# Nanobody mutations at the interface with flagellar protein FliT

The target was flagellar protein FliT from the PVC group.

Target sequence: MSDQEIIAVLVKERERCRQLVQLYQSLRAARDQGALPDPEVLQTANRILTQVLTHIRDLPRKPSTSLDTEDNRQEARRLLREIGDLLERAIVAERETRERATPKPAPPAGAVMNRAMRMYAGT

Starting nanobody, numbered sequentially along the chain: QVQLVESGGGLVQPGGRLRLSCAASGFTDIPFRMQWYRQSPGTERELVAAIGVWSGRTDYGDSVKGRFTISRDNAKTTVYLEMNSLKPEDTATYYCSALTHRTEYWGRGTQVTVSS

Predicted complex (target, then binder):
Amino acid sequence: MSDQEIIAVLVKERERCRQLVQLYQSLRAARDQGALPDPEVLQTANRILTQVLTHIRDLPRKPSTSLDTEDNRQEARRLLREIGDLLERAIVAERETRERATPKPAPPAGAVMNRAMRMYAGT
Amino acid sequence: QVQLVESGGGLVQPGGRLRLSCAASGFTDIPFRMQWYRQSPGTERELVAAIGVWSGRTDYGDSVKGRFTISRDNAKTTVYLEMNSLKPEDTATYYCSALTHRTEYWGRGTQVTVSS
């Protein structure tokens, strides 16, 4: 997988994370008005979270062989920090809904993101 | 097994300083967010400060902005709370909290008392 392909994946997943934040914010707003969470919105949010984590999990395992230039490494680092911020915001918003979690197939978010951060962001 | 161990609490005069530490270990799903909460008798627990593990973004309760600083050790899951210009109303039990995707973990707390 080329540097451009890896960065393109990260750009796409950042956009999915922005959508995810919006969906959980809408669920939170409904809860603040005393409404139950919309099952369709919740299902869509869970699907997007699973897609993000799966696509990041499936990125190449060897960062030194995956990103060839310092510019690309810095871009990936920036994108992963932004994705991390969006996921942090989404999870906080999710925990403020009436349903805490689905017993779901989503990959373990901590393991996925920590691996990616070590491999591409240098942490 | 997951452990959150707070330290650094104590008795301090108004205007004084303290640094709280929270050592985290035993996580299999690594936290996204580390937090400090506090609670005084007869009150609800309130957020004092939070730090995003990957983003580094910090959040503070309104009553502590400009006086308290949360930070994290880059190589570890240790989180700090630098408390400056302490006031009697900062007297509380301070709790460390770690947020993972599915679970929130809590430490046992450390007492901070600000008194003349």

All structures and binding effects described here are computed estimates that only experiments could confirm.

## The binding loops and the helix around target E88

Once I to F at position 30 and H to Y at position 101 were adopted, the binder was predicted to bind more tightly. In CDR1, F30 kept isoleucine's contact with target N114 and also reached G110, where the lack of a side chain may suit a flat ring. In CDR3, Y101 still lay against target L49 and I91 but exchanged A109 for K104. Neither mutation could be credited alone, and the double variant became the parent.

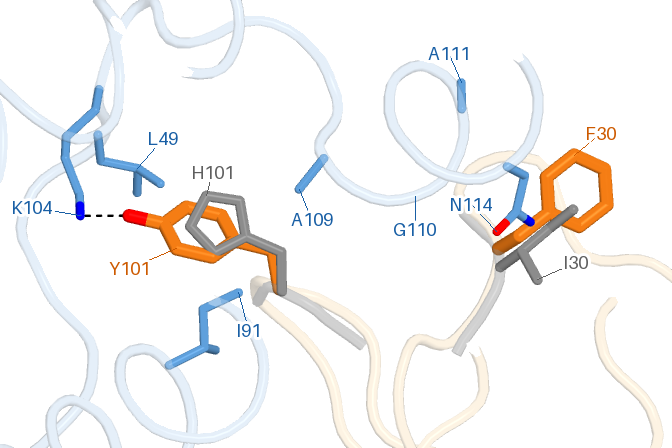
I to F at position 30 and H to Y at position 101 near target L49, I91, K104, G110 and N114, with old side chains gray, new ones orange and target residues blue. Here and below, any dashes link polar atoms that lie close in one sampled model; the description keeps to bonds found in a majority of the models.

The effect of R to I at position 33 and V to I at position 53 was predicted to be much weaker binding. In the parent, R33 in CDR1 only grazed target V92, while V53 in CDR2 hydrogen-bonded to E88 through its backbone. The variant could not be placed reliably on the target. Isoleucine has the same backbone groups, so the old contacts offered no clear explanation.

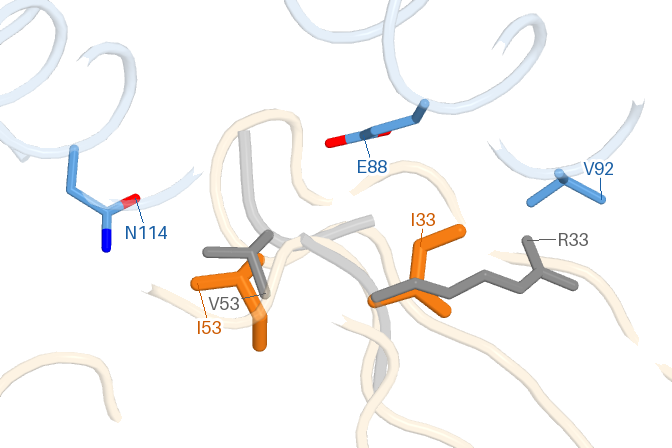
R to I at position 33 and V to I at position 53, overlaid on the parent's pose near target E88, V92 and N114.

Given S to V at position 55, the binder was expected to bind far worse. This CDR2 serine had rested against target D85 and hydrogen-bonded to E88 through both backbone and hydroxyl. The valine variant had no dependable bound model, plausibly because a branched hydrocarbon cannot replace a small hydrogen-bond donor beside acidic groups.

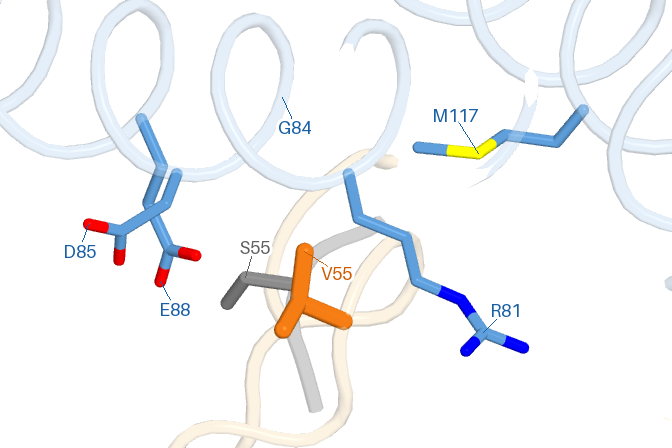
S to V at position 55 near target G84, D85 and E88.

With G to Y at position 52, the modelled binder held the target more tightly. The CDR2 glycine had scarcely reached target E88, whereas tyrosine lay against it, probably filling unused space. Elsewhere, the backbone of binder V53 lost its hydrogen bond to E88, and that of Y101 gained one to target R95. This variant became the parent.

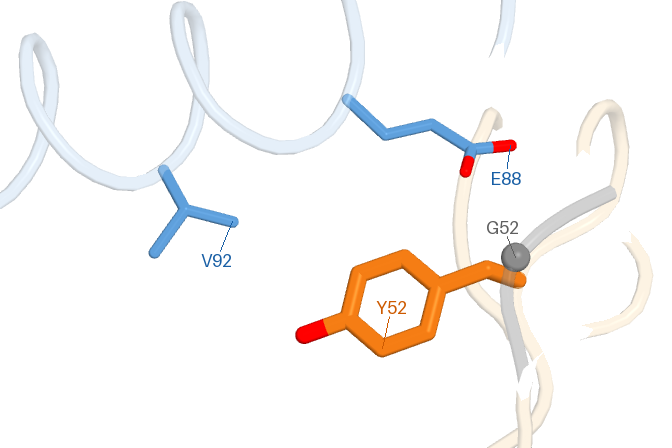
G to Y at position 52 near target E88 and V92.

## CDR1 and the target segment from P108 to N114

The computed effect of F to L at position 30 with V to Y at position 53 was much weaker binding. Binder F30 had covered target G110 and N114, and V53 now made only marginal contact with E88. No trustworthy complex emerged. Losing the flat ring or crowding CDR2 with another aromatic residue could each have been responsible.

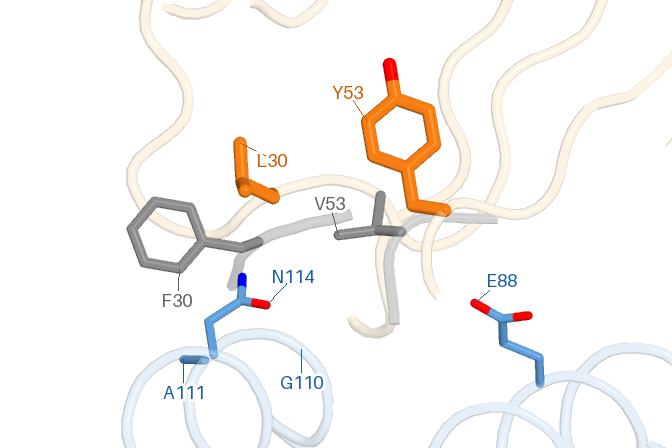
F to L at position 30 and V to Y at position 53 near target E88, G110 and N114.

Given F to R at position 30, the binder was predicted to bind worse. Arginine still touched target N114, but it gave up G110 and placed a positive charge near target R118. Reduced packing and electrostatic repulsion were both plausible causes.

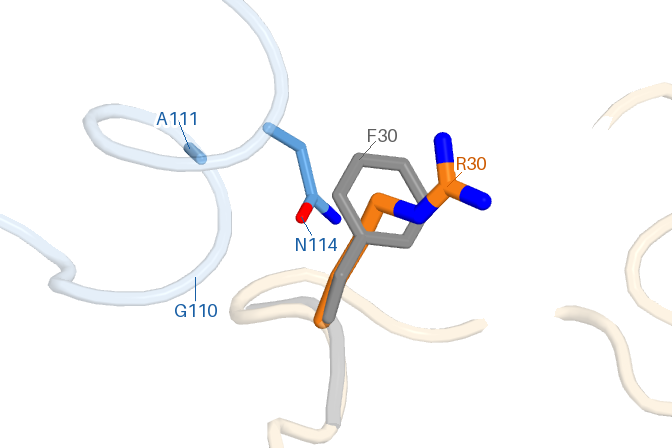
F to R at position 30 near target G110, A111 and N114.

Once D to T at position 29 and F to L at position 32 were introduced, modelled binding became far looser. Binder D29 had touched target P108 and hydrogen-bonded to the backbone of G110 and A111, while F32 lay across E88, I91 and V92. The variant's position on the target was uncertain. Both a carboxylate and a broad ring had been removed, and their contributions could not be separated.

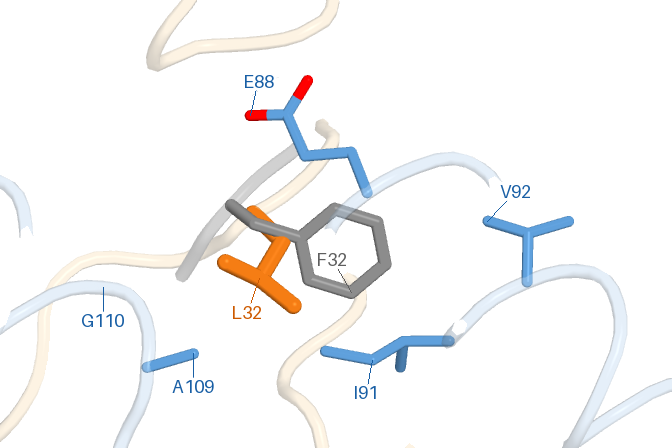
F to L at position 32 near target E88, I91 and V92.

## Loop residues facing target G84 to R98

The result of T to V at position 28 and R to K at position 102 was expected to be much weaker binding. Neither residue at position 28 in CDR1 made a consistent target contact. In CDR3, R102 had brushed target R95, R98 and K104, and K102 formed a backbone hydrogen bond to R95, while binder Y101 lost contact with target P105. These modest changes did not account for so large a decline.

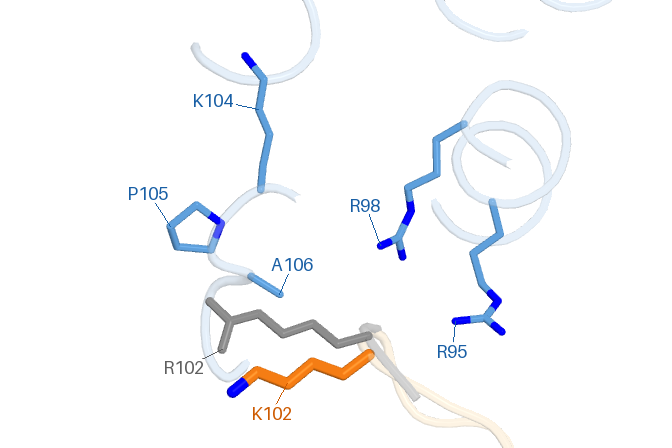
R to K at position 102 near target R95, R98, K104 and P105.

Given Y to G at position 52 and W to Y at position 54, the binder was expected to bind worse. Glycine again hardly touched target E88. In CDR2, W54 had spanned target G84, L87, E88, I91, A109 and M113, with a backbone hydrogen bond to E88, but the smaller Y54 touched only G84, M113 and M117.

Binder F32 left target V92 and picked up L87, A109 and G110, perhaps occupying space vacated by the indole. The backbone hydrogen bonds from binder S55 to E88 and from Y101 to R95 were also lost.

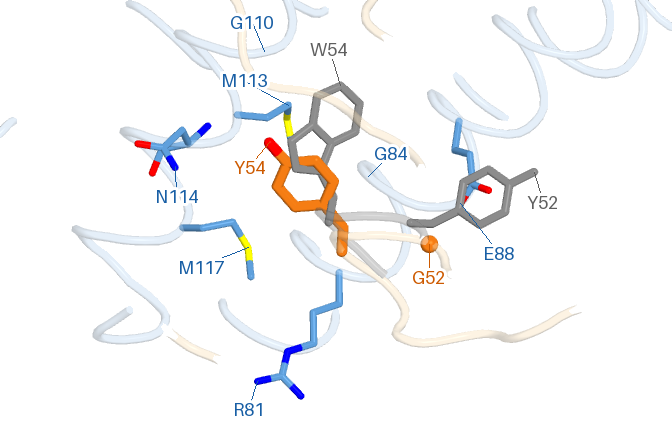
Y to G at position 52 and W to Y at position 54 near target G84, E88, M113 and M117.

With F to W at position 32 and Y to L at position 101, the binder was predicted to hold the target far more loosely. Binder F32 had rested on target E88, I91 and V92. Y101 had touched L49, I91 and P105 and made backbone hydrogen bonds to R95 and R98. No convincing bound arrangement was found, which might reflect excess bulk at position 32, the missing ring at position 101, or both.

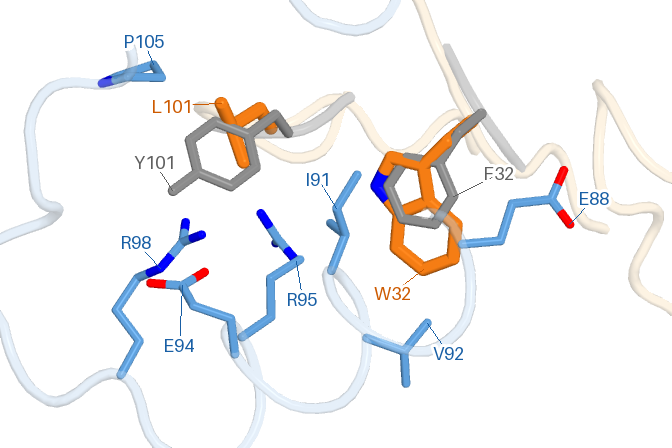
F to W at position 32 and Y to L at position 101, overlaid on the parent's pose near target E88, I91, V92, R95 and P105.

The computed effect of W to Y at position 54 alone was much weaker binding. With Y52 retained, the variant had no reliable bound model. Tyrosine probably could not cover the broad, largely nonpolar patch around target L87, I91, A109 and M113 as tryptophan did. The milder decline with G52 suggested that glycine had left the loops room to adjust.

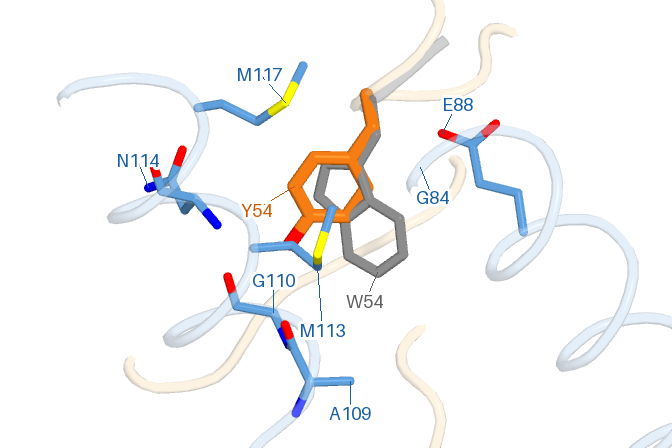
W to Y at position 54, overlaid on the parent's pose near target G84, E88, A109 and M113.

Given F to V at position 32, the binder was expected to bind far worse. Phenylalanine had bridged target E88, I91 and V92, and with valine the complex could not be modelled with confidence. Valine is also hydrophobic, so the ring's reach and shape appeared to matter.

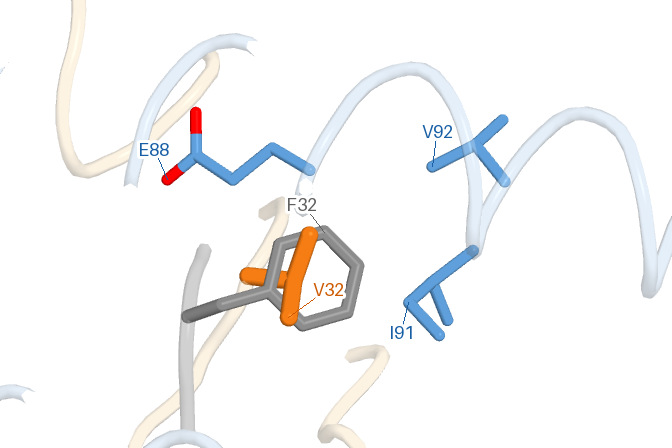
F to V at position 32 near target E88, I91 and V92.

## CDR3, CDR1 and the surface from target E94 to P107

Once E to Q at position 104 was introduced, the binder was predicted to bind about as before. This CDR3 glutamate had formed a salt bridge with target R95 in the starting design but only skimmed it in the current parent. Glutamine made no lasting contact, so removing the charge presumably cost little. The parent was retained.

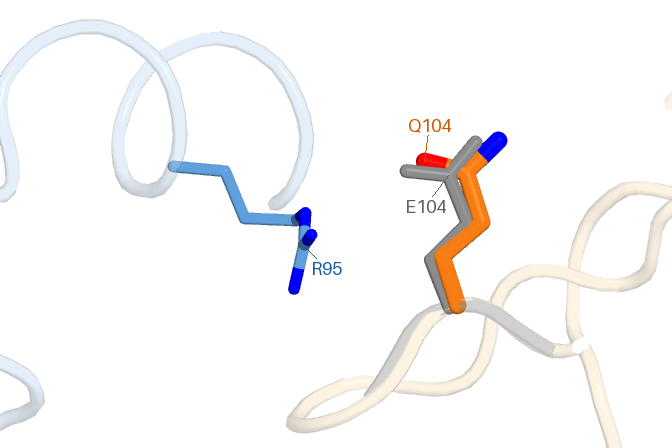
E to Q at binder position 104 near target R95.

The effect of D to E at position 29 and E to D at position 104 was predicted to be stronger binding. Binder E29 lay against target A106, giving up aspartate's contacts with P108 and the backbone of G110 and A111. Binder D104 formed a salt bridge with target R95, its shorter side chain perhaps positioning the charge better.

Elsewhere in the binder, F30 gained contact with target A111, F32 reached R95, and V53 recovered its backbone hydrogen bond to E88, while Y101 left L49 and P105. The gain could not be assigned to either mutation, and both were carried into the new parent.

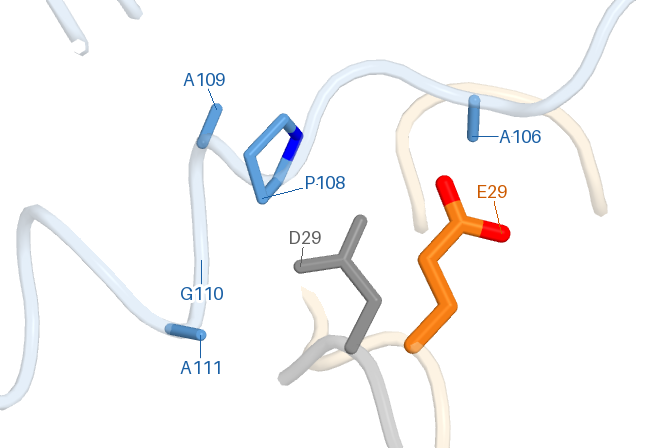
D to E at position 29 near target A106, P108, G110 and A111.

Given Y to I at position 101, the modelled binder bound far worse. Tyrosine had lain against target I91, E94, A106 and P107, hydrogen-bonding to E94 and, through its backbone, to R98. Isoleucine kept only I91. Binder E29 also lost target A106, and F30 lost G110 and A111, suggesting that the long, polar-tipped ring helped seat CDR1 as well.

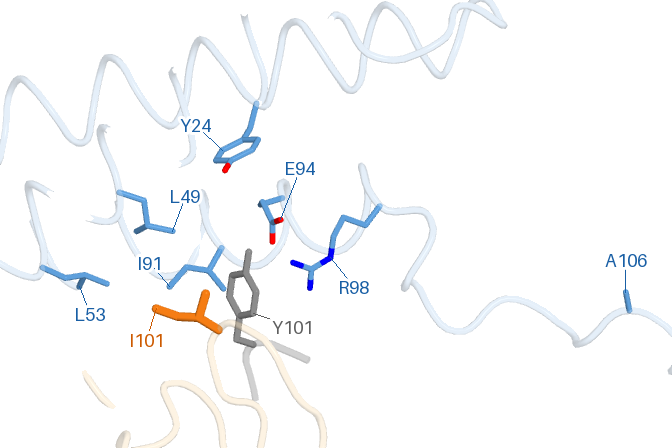
Y to I at position 101 near target I91, E94, R98 and A106.

## Contacts with target D85 and the K104 to A106 loop

With S to E at position 55 and R to Q at position 102, predicted binding became far looser. Binder S55 had touched target D85 and hydrogen-bonded to E88, while R102 lay along target K104 and A106 and hydrogen-bonded to the K104 backbone. The variant had no credible placement. Glutamate would be expected to repel D85 and E88, although the loss of arginine may also have contributed.

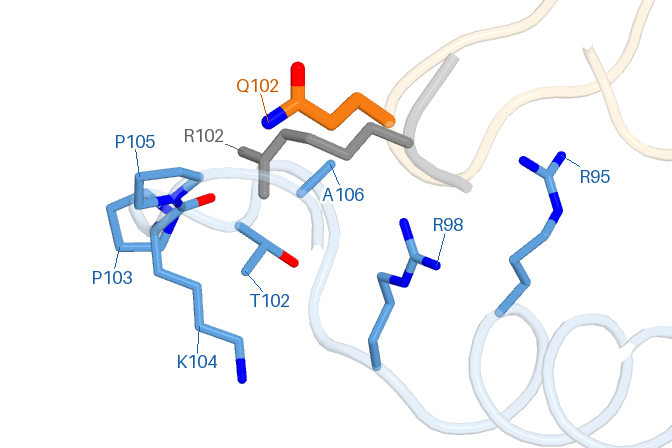
R to Q at position 102, overlaid on the parent's pose near target K104, P105 and A106.

The computed effect of R to Y at position 57 and T to V at position 103 was much weaker binding. In CDR2, R57 had formed a salt bridge with target D85 despite the nearby positive charge of R89, whereas T103 in CDR3 made only glancing contact with R95. The bound geometry was left unresolved. Losing the salt bridge was a plausible cause, but it was not tested alone.

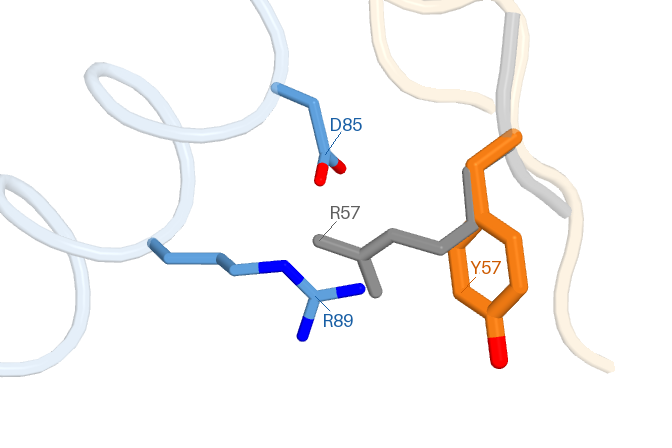
R to Y at position 57, overlaid on the parent's pose near target D85 and R89.

Given E to V at position 29 and R to F at position 102, the binder was expected to bind far worse. Both original residues had touched target A106, and R102 had also engaged target K104. No reliable complex was obtained. Phenylalanine cannot reproduce arginine's side-chain hydrogen bonding, and two hydrophobic replacements may have suited this loop poorly.

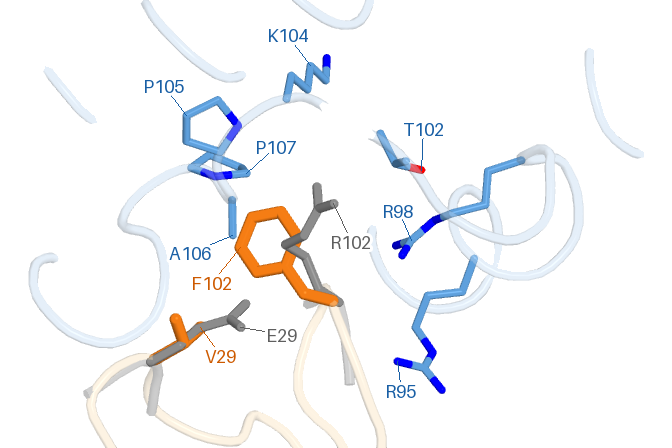
E to V at position 29 and R to F at position 102, overlaid on the parent's pose near target K104, P105 and A106.

## The resulting design and the target's preferences

The best design carried E29, F30, Y52, Y101 and D104 in place of the starting residues. Its interface was modelled with confidence, and its predicted binding was far stronger than that of the starting nanobody.

Best design: QVQLVESGGGLVQPGGRLRLSCAASGFTEFPFRMQWYRQSPGTERELVAAIYVWSGRTDYGDSVKGRFTISRDNAKTTVYLEMNSLKPEDTATYYCSALTYRTDYWGRGTQVTVSS

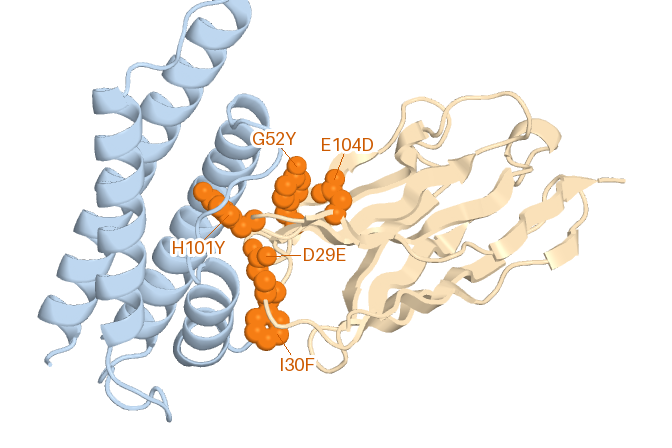
The whole final complex, with the target pale blue, the binder pale orange and side chains that differ from the start as orange spheres.

The predictions favored an aromatic core on the binder: F32 over target I91 and V92, Y52 against E88, W54 across the patch from G84 to M113, and Y101 reaching from I91 to E94. Single mutations supported each of these. At position 30, they favored phenylalanine over arginine against target G110.

Around that core, the favored design secured target E88 with the CDR2 backbone and the small hydroxyl side chain of S55. It paired binder R57 with target D85 and binder D104 with target R95, and set E29 and R102 against the loop around target A106. Apart from S55, these polar choices were supported only by contacts and combined mutations.

The predictions argued against smaller side chains at binder positions 32, 54 and 101, a positive charge at position 30, and a hydrophobic or, less certainly, acidic residue at position 55. Even conservative changes at lightly engaged positions could carry a large predicted cost.